# Mutating a minibinder against the chromophore lyase CpcS/CpeS

The target is the chromophore lyase CpcS/CpeS from Prochlorothrix hollandica.

Target sequence: MTIVQFMAHSSGKWVSHRTRYPLLAAESRTQSEKITLFQEHLPPTSALVVELCNKGNVDPQSALGGLLTRWDKATGRSAGSSLYVPLEPGTTLDPASIPSTLEQSQGDPFLWRVSGQGVNLGRYKQQNEGWVWITAQAGICTEERIWFPGENLRLRSSLSHHGDQTYGHVSFYSEILMGAAGTKP

Starting binder sequence: SDSAVLFHMVDTYLYLIEKKPKKEIEKRIKALLVKILKEFSEEEKEILKEFVKKNYPDVEPIFLKILAKSS

Computed backbone of the complex, before any changes:
């Protein structure tokens, strides 16, 4: 599965059950919540993708498309949105603009991530029949591991750490596709 | 399915152990793995052994000790 096929397969409405497990605090509780995700695979020519590339001083022709995500809280209120734009392998960026937290992934292709918190640089790679997306902001590195064990089931884990390899918690997401957008041409 | 979820949790925890986390975190992960592996059938445990040998060779000795404790 290519990164483009991965983004296409991610399109649709997902019901997501998140469980967060603390790894450090002795008295911390496991936390669970349900959210609804709406994801859309954007072509590389999409205005949103081109605008993000221009903001990042990256040639828009380097973009492989985008994955636009919107999520709602259980209360029905919109909680946020994000856009992921993987770049073609071999695309180079100004070394001064690459956070040091991404240096361990040197050689992996870049992605851009935009959210309500701003624009972040990351990297992506294929691993263990799944995908790893790594983003960095403010000295925190977030790694997302994503796998499709079936057509309508998606599993994700999220790991955040500082540069000292301190992992305070891990989050697991079990996501079920409720309606596949773009299932037929 | 519950089986795919548990497998993904094991994969994630083995990835974390491979990163050589601080001792407190590693101890916590090992304890969680012992609990999780009790939910695996013998057939599923054999599949997992092959997966670990292929994808986490440096962690395999630790994994086999954890698996023995989960029995």
């Amino acid at each position: 599965m290519t990164i483009v096929q991965f983004m296409a397969h991610s399109s649709g409405k997902w019901v997501s059950h998140r469980t967060r497990y603390p790894l450090l605090a002795a008295e911390s509780r496991t936390q669970s919540e349900k959210i609804t995700l709406f994801q859309e695979h954007l072509p590389p020519t999409s205005a949103l993708v081109v605008e993000l590339c221009n903001k990042g001083n990256v040639d828009p022709q380097s973009a492989l498309g985008g994955l636009l995500t919107r999520w709602d809280k259980a209360t029905g209120r919109s909680a946020g949105s994000s856009l992921y734009v993987p770049l073609e392998p071999g695309t180079t960026l100004d070394p001064a603009s690459i956070p040091s937290t991404l240096e361990q992934s040197q050689g992996d292709p870049f992605l851009w991530r935009v959210s309500g918190q701003g624009v972040n640089l990351g990297r992506y790679k294929q691993q263990n029949e799944g995908w790893v997306w790594i983003t960095a902001q403010a000295g925190i590195c977030t790694e997302e591991r994503i796998w499709f064990p079936g057509e309508n089931l998606r599993l994700r884990s999220s790991l955040s750490h500082h540069g000292d390899q301190t992992y305070g918690h891990v989050s697991f997401y079990s996501e079920i596709l409720m309606g596949a957008a773009g299932t037929k041409p | 399915s519950d089986s795919a979820v548990l497998f993904h949790m094991v994969d994630t925890y083995l990835y974390l152990i491979e990163k050589k986390p601080k001792k407190e975190i590693e101890k916590r992960i090992k304890a969680l793995l012992v609990k999780i592996l009790k939910e695996f059938s013998e057939e599923e445990k054999e599949i997992l052994k092959e997966f670990v040998k292929k994808n986490y060779p440096d962690v395999e000795p630790i994994f086999l000790k954890i698996l023995a404790k989960s029995s």

All structures here are predicted, and every verdict on binding is computed from their interfaces, not measured.

1. How does K22R stack up against the starting design, our first baseline, on predicted binding? Roughly level. The binder's Lys22, in a loop, forms a salt bridge with target Asp164 and a hydrogen bond to Thr166. Arginine keeps the charge but only grazes target Gln165 and Thr166, so those polar links appear dispensable. The baseline stays.

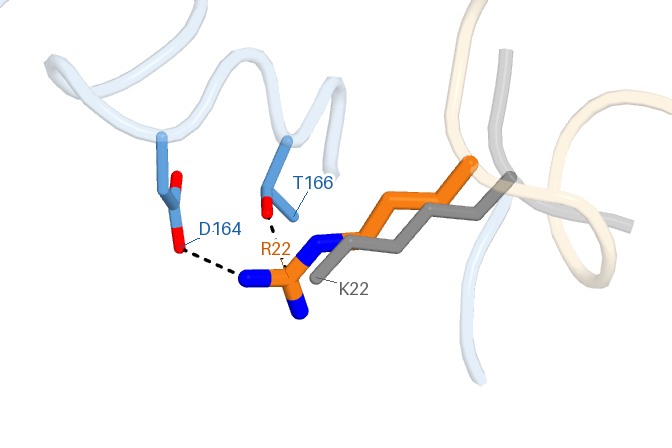
K22R beside target Asp164 and Thr166, with the old side chain gray, the new one orange and target residues blue. These views use one predicted model apiece and draw its polar contacts as dashes; a bond that most other predictions lack is treated as absent in the text.

2. Is H8I predicted to be better, worse or a tie? Worse. His8, on the binder's first helix, lies against target Trp147, Leu155 and Arg156 and hydrogen-bonds to the backbone of Ser157. With isoleucine, no reliable placement of the binder emerges. A branched aliphatic group probably substitutes poorly for a flat ring against these strands. His8 stays.

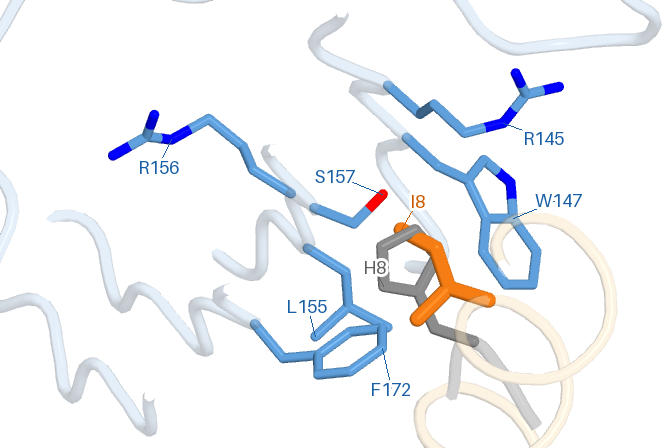
H8I with target Arg145, Trp147, Leu155, Arg156, Ser157 and Phe172.

3. True or false: I29W+Y56A would cost the binder some predicted binding? True, and the loss is large. The binder's Ile29, on the second helix, only brushes target Leu23, while its loop residue Tyr56 hydrogen-bonds to target Asn128 and Arg145. The variant's pose is uncertain. Tryptophan may crowd its surroundings and alanine cannot make those bonds, but either mutation could be responsible. Neither is kept.

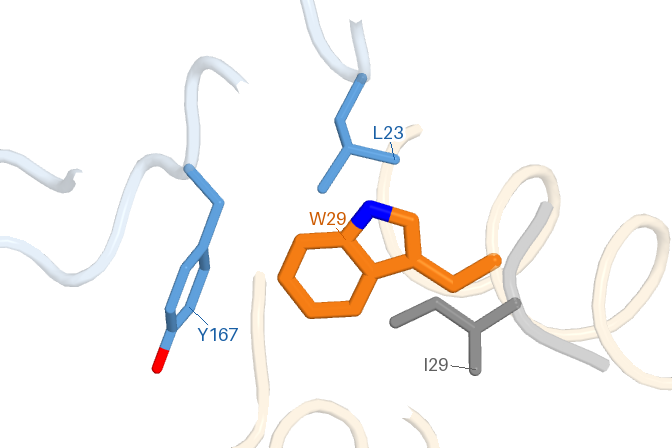
I29W near target Leu23 and Tyr167.

4. Does D11A+Y15D impair predicted binding? Yes. On the first helix, binder Asp11 forms a salt bridge with target Arg145, and binder Tyr15 rests against target Glu143, Arg145 and Leu159, hydrogen-bonding to the glutamate. The variant cannot be placed with confidence. Alanine removes a complementary charge, and aspartate would bring a repelling one near Glu143, though their shares of the loss are unknown. Both are dropped.

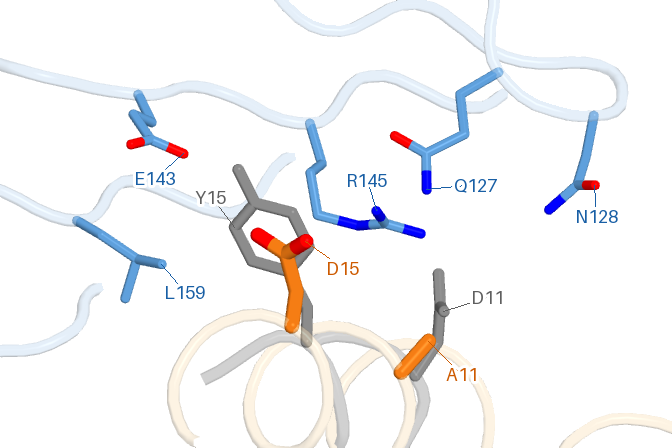
D11A+Y15D with target Gln127, Asn128, Glu143, Arg145 and Leu159.

5. Where does F7Y+Y15P stand against the baseline on predicted binding? Far behind it, with no dependable pose. The binder's Phe7 makes only glancing contact with target Trp147, and tyrosine adds just a hydroxyl. Proline removes the ring and hydroxyl of binder Tyr15 and tends to disrupt helices. That makes it the likelier cause, although this step does not separate the two. The baseline is unchanged.

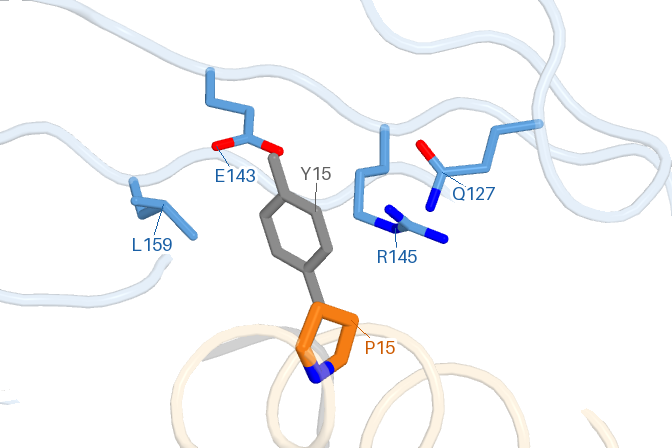
Y15P with target Gln127, Glu143, Arg145 and Leu159.

6. Which describes the prediction for A4Y+M9Q: better, worse or tie? Better. Near the start of the first helix, binder Ala4 touches target Pro149, and tyrosine reaches Trp147 as well. Binder Met9 contacts target Tyr21 and Phe172, whereas glutamine retains only Phe172. An aromatic ring covering tryptophan and proline is a plausible source of the gain, but neither mutation is tested alone. Both enter the baseline.

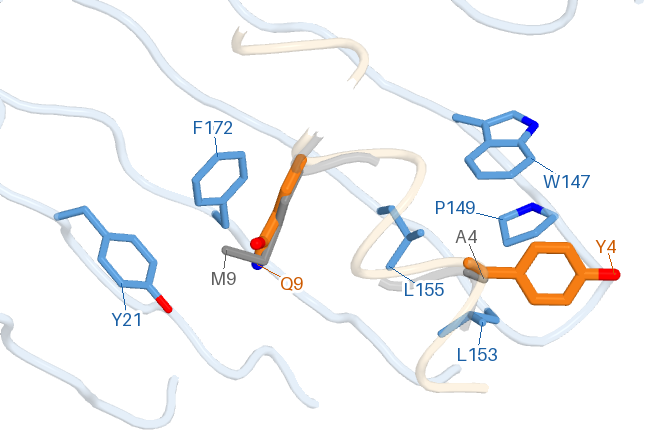
A4Y+M9Q with target Tyr21, Trp147, Pro149, Leu153, Leu155 and Phe172.

7. Is it true that R28I would cost the binder some predicted binding? Yes, a great deal. Arginine and isoleucine at this second-helix position both lean on target Leu23. Elsewhere, binder Pro21 gains contact with target Tyr167, and binder Thr12 loses contact with target Leu159. These small shifts do not explain so large a drop, although arginine's length or charge may matter. Arg28 stays.

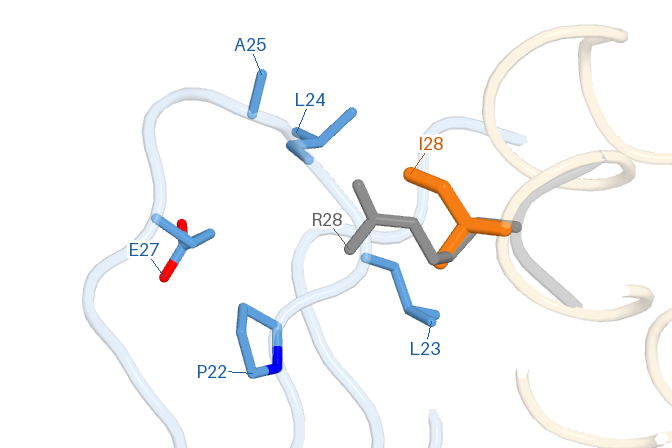
R28I with target Pro22, Leu23, Leu24, Ala25 and Glu27.

8. Does H8F weaken the modelled binding? No, it improves it. In the current baseline, binder His8 contacts target Arg145, Trp147, Leu155, Arg156 and Ser157. Phenylalanine gives up the backbone hydrogen bond to Ser157 but keeps all these neighbors and adds Phe172. Contacts also shift around the second helix, and binder Lys22 loses its bond to target Thr166. Together with step 2, this suggests that the site rewards a flat, nonpolar ring more than hydrophobicity alone. Phe8 joins the baseline.

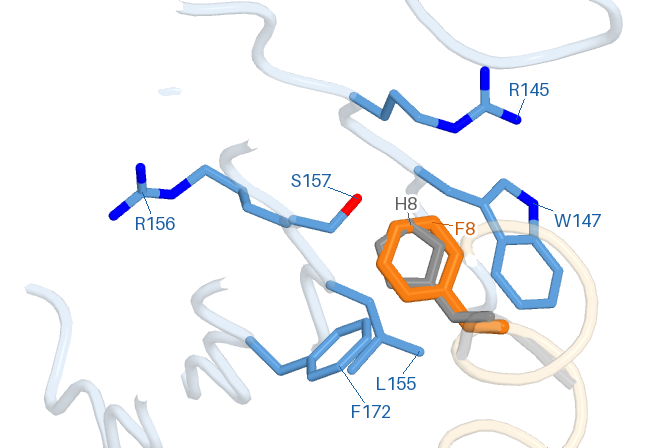
H8F with target Arg145, Trp147, Leu155, Arg156, Ser157 and Phe172.

9. How does Y15M compare with the baseline on predicted binding? It falls far behind. Binder Tyr15 spans target Glu143, Arg145 and Leu159, but methionine reaches only Arg145, and the hydrogen bond to Glu143 disappears. This partly charged, partly nonpolar patch seems to need tyrosine's broad ring, its hydroxyl or both, which also fits steps 4 and 5. Tyr15 stays.

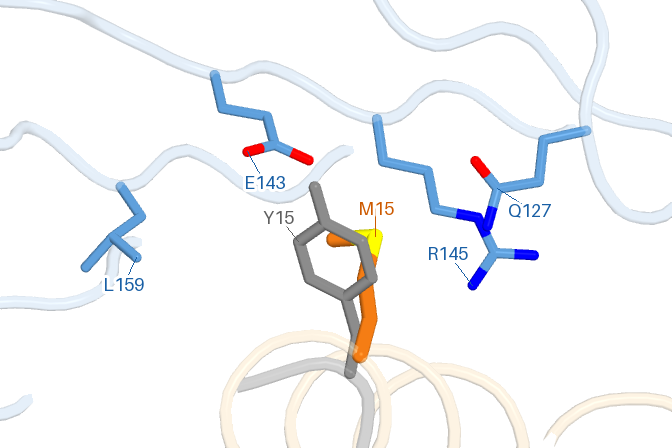
Y15M with target Gln127, Glu143, Arg145 and Leu159.

10. Does V5L+L16F come out better, worse or tied in the prediction? Tied. On the first helix, binder Val5 sits against target Leu155, which leucine only skims. Binder Leu16 contacts target Leu159 and Tyr167, while phenylalanine keeps just Leu159. Other contacts come and go, including a new hydrogen bond from binder Asp11 to target Asn128, so gains may offset losses. Neither mutation is adopted.

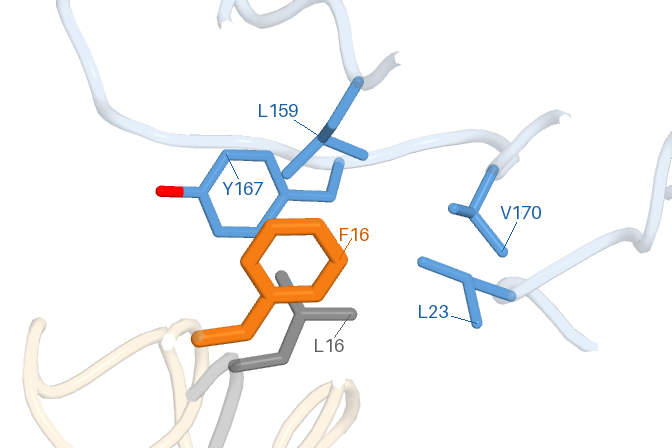
L16F with target Leu23, Leu159, Tyr167 and Val170.

11. True or false: Y4L+I17L is expected to give up some binding? True. Leucine at binder position 4 still touches target Trp147 and Pro149, and position 17 has no lasting target contact before or after. Binder Phe8 does lose contact with target Arg145. Leucine may cover the target's rings less well than tyrosine, or Leu17 may alter the binder's own packing, but the contacts do not settle it. Both mutations are dropped.

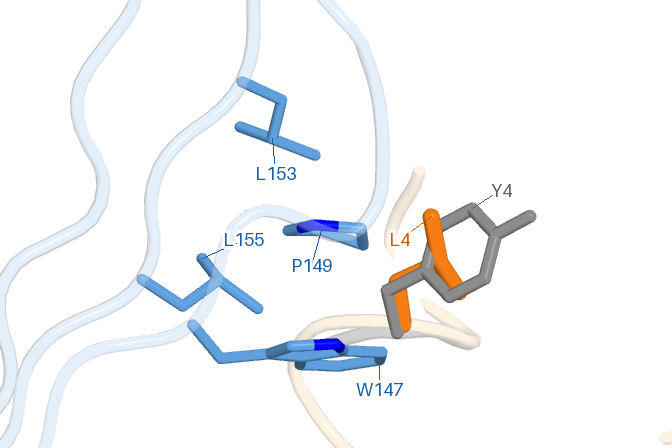
Y4L with target Trp147, Pro149, Leu153 and Leu155.

12. Does K20G+L32I harm predicted binding? No, it strengthens it. Binder Lys20, in the loop after the first helix, rests on target Thr166, whereas glycine just brushes Gln165. On the second helix, Leu32 has no consistent target contact, and isoleucine only grazes target Leu23. Elsewhere, binder Phe7, Asp11 and Ile25 gain contacts with target Trp147, Asn128 and Leu24, respectively, while binder Glu24 and Arg28 lose theirs with target Leu23 and Tyr21. The benefit may be indirect, perhaps because glycine eases the turn between helices, but neither mutation can be credited alone. Both enter the baseline.

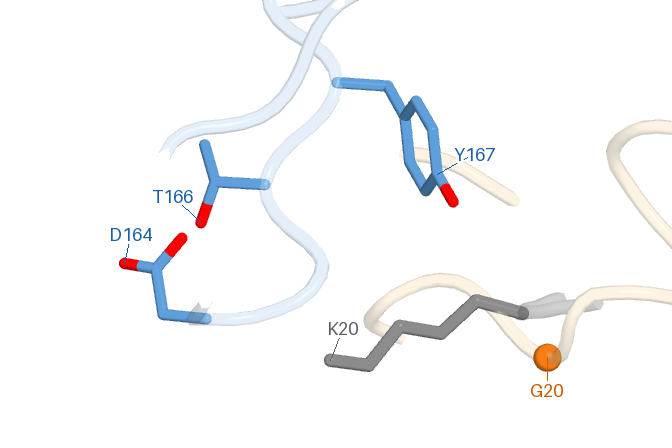
K20G near target Asp164, Thr166 and Tyr167.

13. How does L16I measure up to the baseline on predicted binding? About level. Isoleucine at binder position 16 meets target Leu159 and Tyr167, just as leucine does. Along with step 10, this suggests that the spot accepts hydrophobic side chains of several shapes. Leu16 stays.

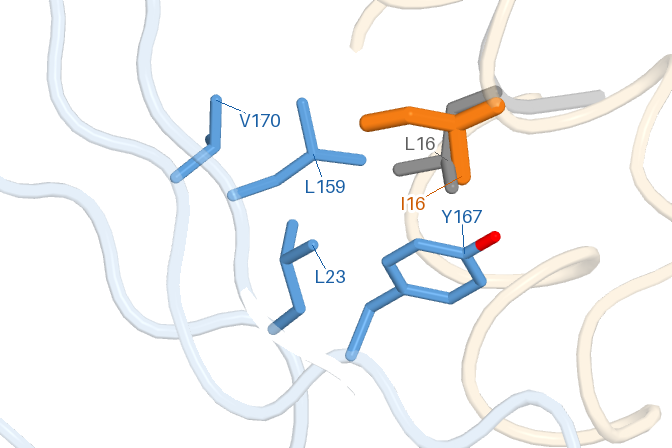
L16I with target Leu23, Leu159, Tyr167 and Val170.

14. Is the prediction for Y15M+L16I better, worse or a tie? Worse. Binder Met15 touches target Glu143 and Arg145 but loses tyrosine's hydrogen bond and its contacts with Gln127 and Leu159. Binder Ile16 adds target Val170, and binder Lys19 gains target Tyr167, yet binder Asp11, Asn55 and Tyr56 all part from target Asn128. Since L16I alone is neutral, methionine is the likely cause, as in step 9. The baseline holds.

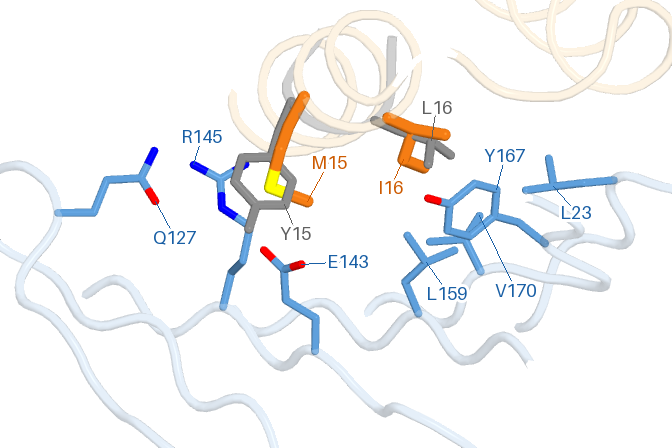
Y15M+L16I with target Leu23, Gln127, Glu143, Arg145, Leu159, Tyr167 and Val170.

15. True or false: L16I+E24R would reduce predicted binding? False; it is retained. Binder Ile16 again keeps target Leu159 and Tyr167. On the second helix, binder Glu24 lies against target Leu24, which arginine hardly reaches. Reversing the charge seems to matter little here, perhaps because the neighbor is nonpolar. Neither mutation is kept.

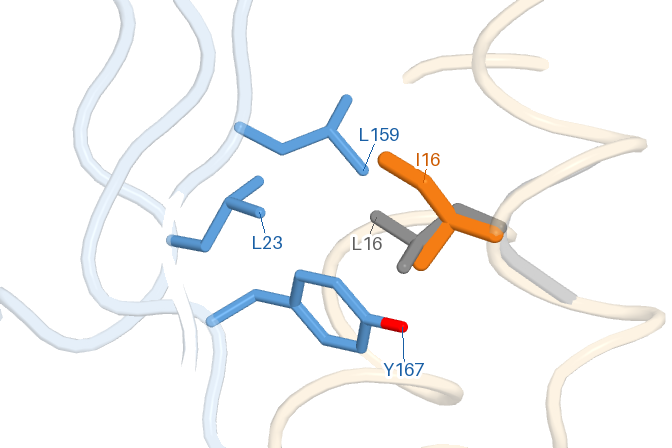
L16I with target Leu23, Leu159 and Tyr167.

The best design is the baseline set in step 12, carrying A4Y+H8F+M9Q+K20G+L32I. It is predicted to bind far better than the starting design, and its interface is modelled with confidence.

Final binder sequence: SDSYVLFFQVDTYLYLIEKGPKKEIEKRIKAILVKILKEFSEEEKEILKEFVKKNYPDVEPIFLKILAKSS

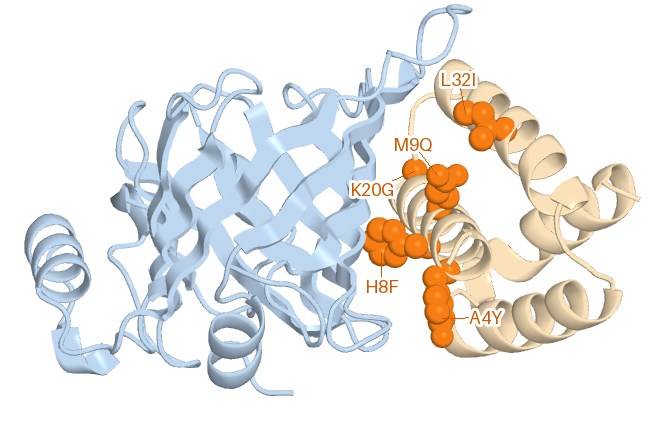
The final complex, with the target pale blue, the binder pale orange and side chains that differ from the start shown as orange spheres.

What does this target want from a binder? The predictions favor a helix that lays aromatic side chains across the target's strands. The clearest cases are binder Phe8, between target Trp147, Leu155 and Phe172, and binder Tyr15, which covers target Arg145 and Leu159 while hydrogen-bonding to Glu143. Binder Tyr4, over target Trp147 and Pro149, also looks useful, though it is only changed in pairs. Binder position 16 suits a hydrophobic residue facing target Leu159, and Arg28 is worth keeping beside target Leu23.

The final model also uses polar links from binder Asp11 to target Arg145 and Asn128, from binder Thr12 to target Arg145 and Ser157, and from binder Tyr56 to target Asn128. Binder Tyr13 covers target Val170 and Phe172, and binder Ile25 meets the loops bearing target Leu23 and Tyr167. None of these binder residues is tested alone. Gly20 and Ile32 are favored as a pair, while binder positions 22 and 24 tolerate arginine.

The predictions argue against isoleucine at binder positions 8 and 28 and against every tested replacement of Tyr15. They also counsel caution in removing Asp11 or Tyr56, or in placing tryptophan at position 29.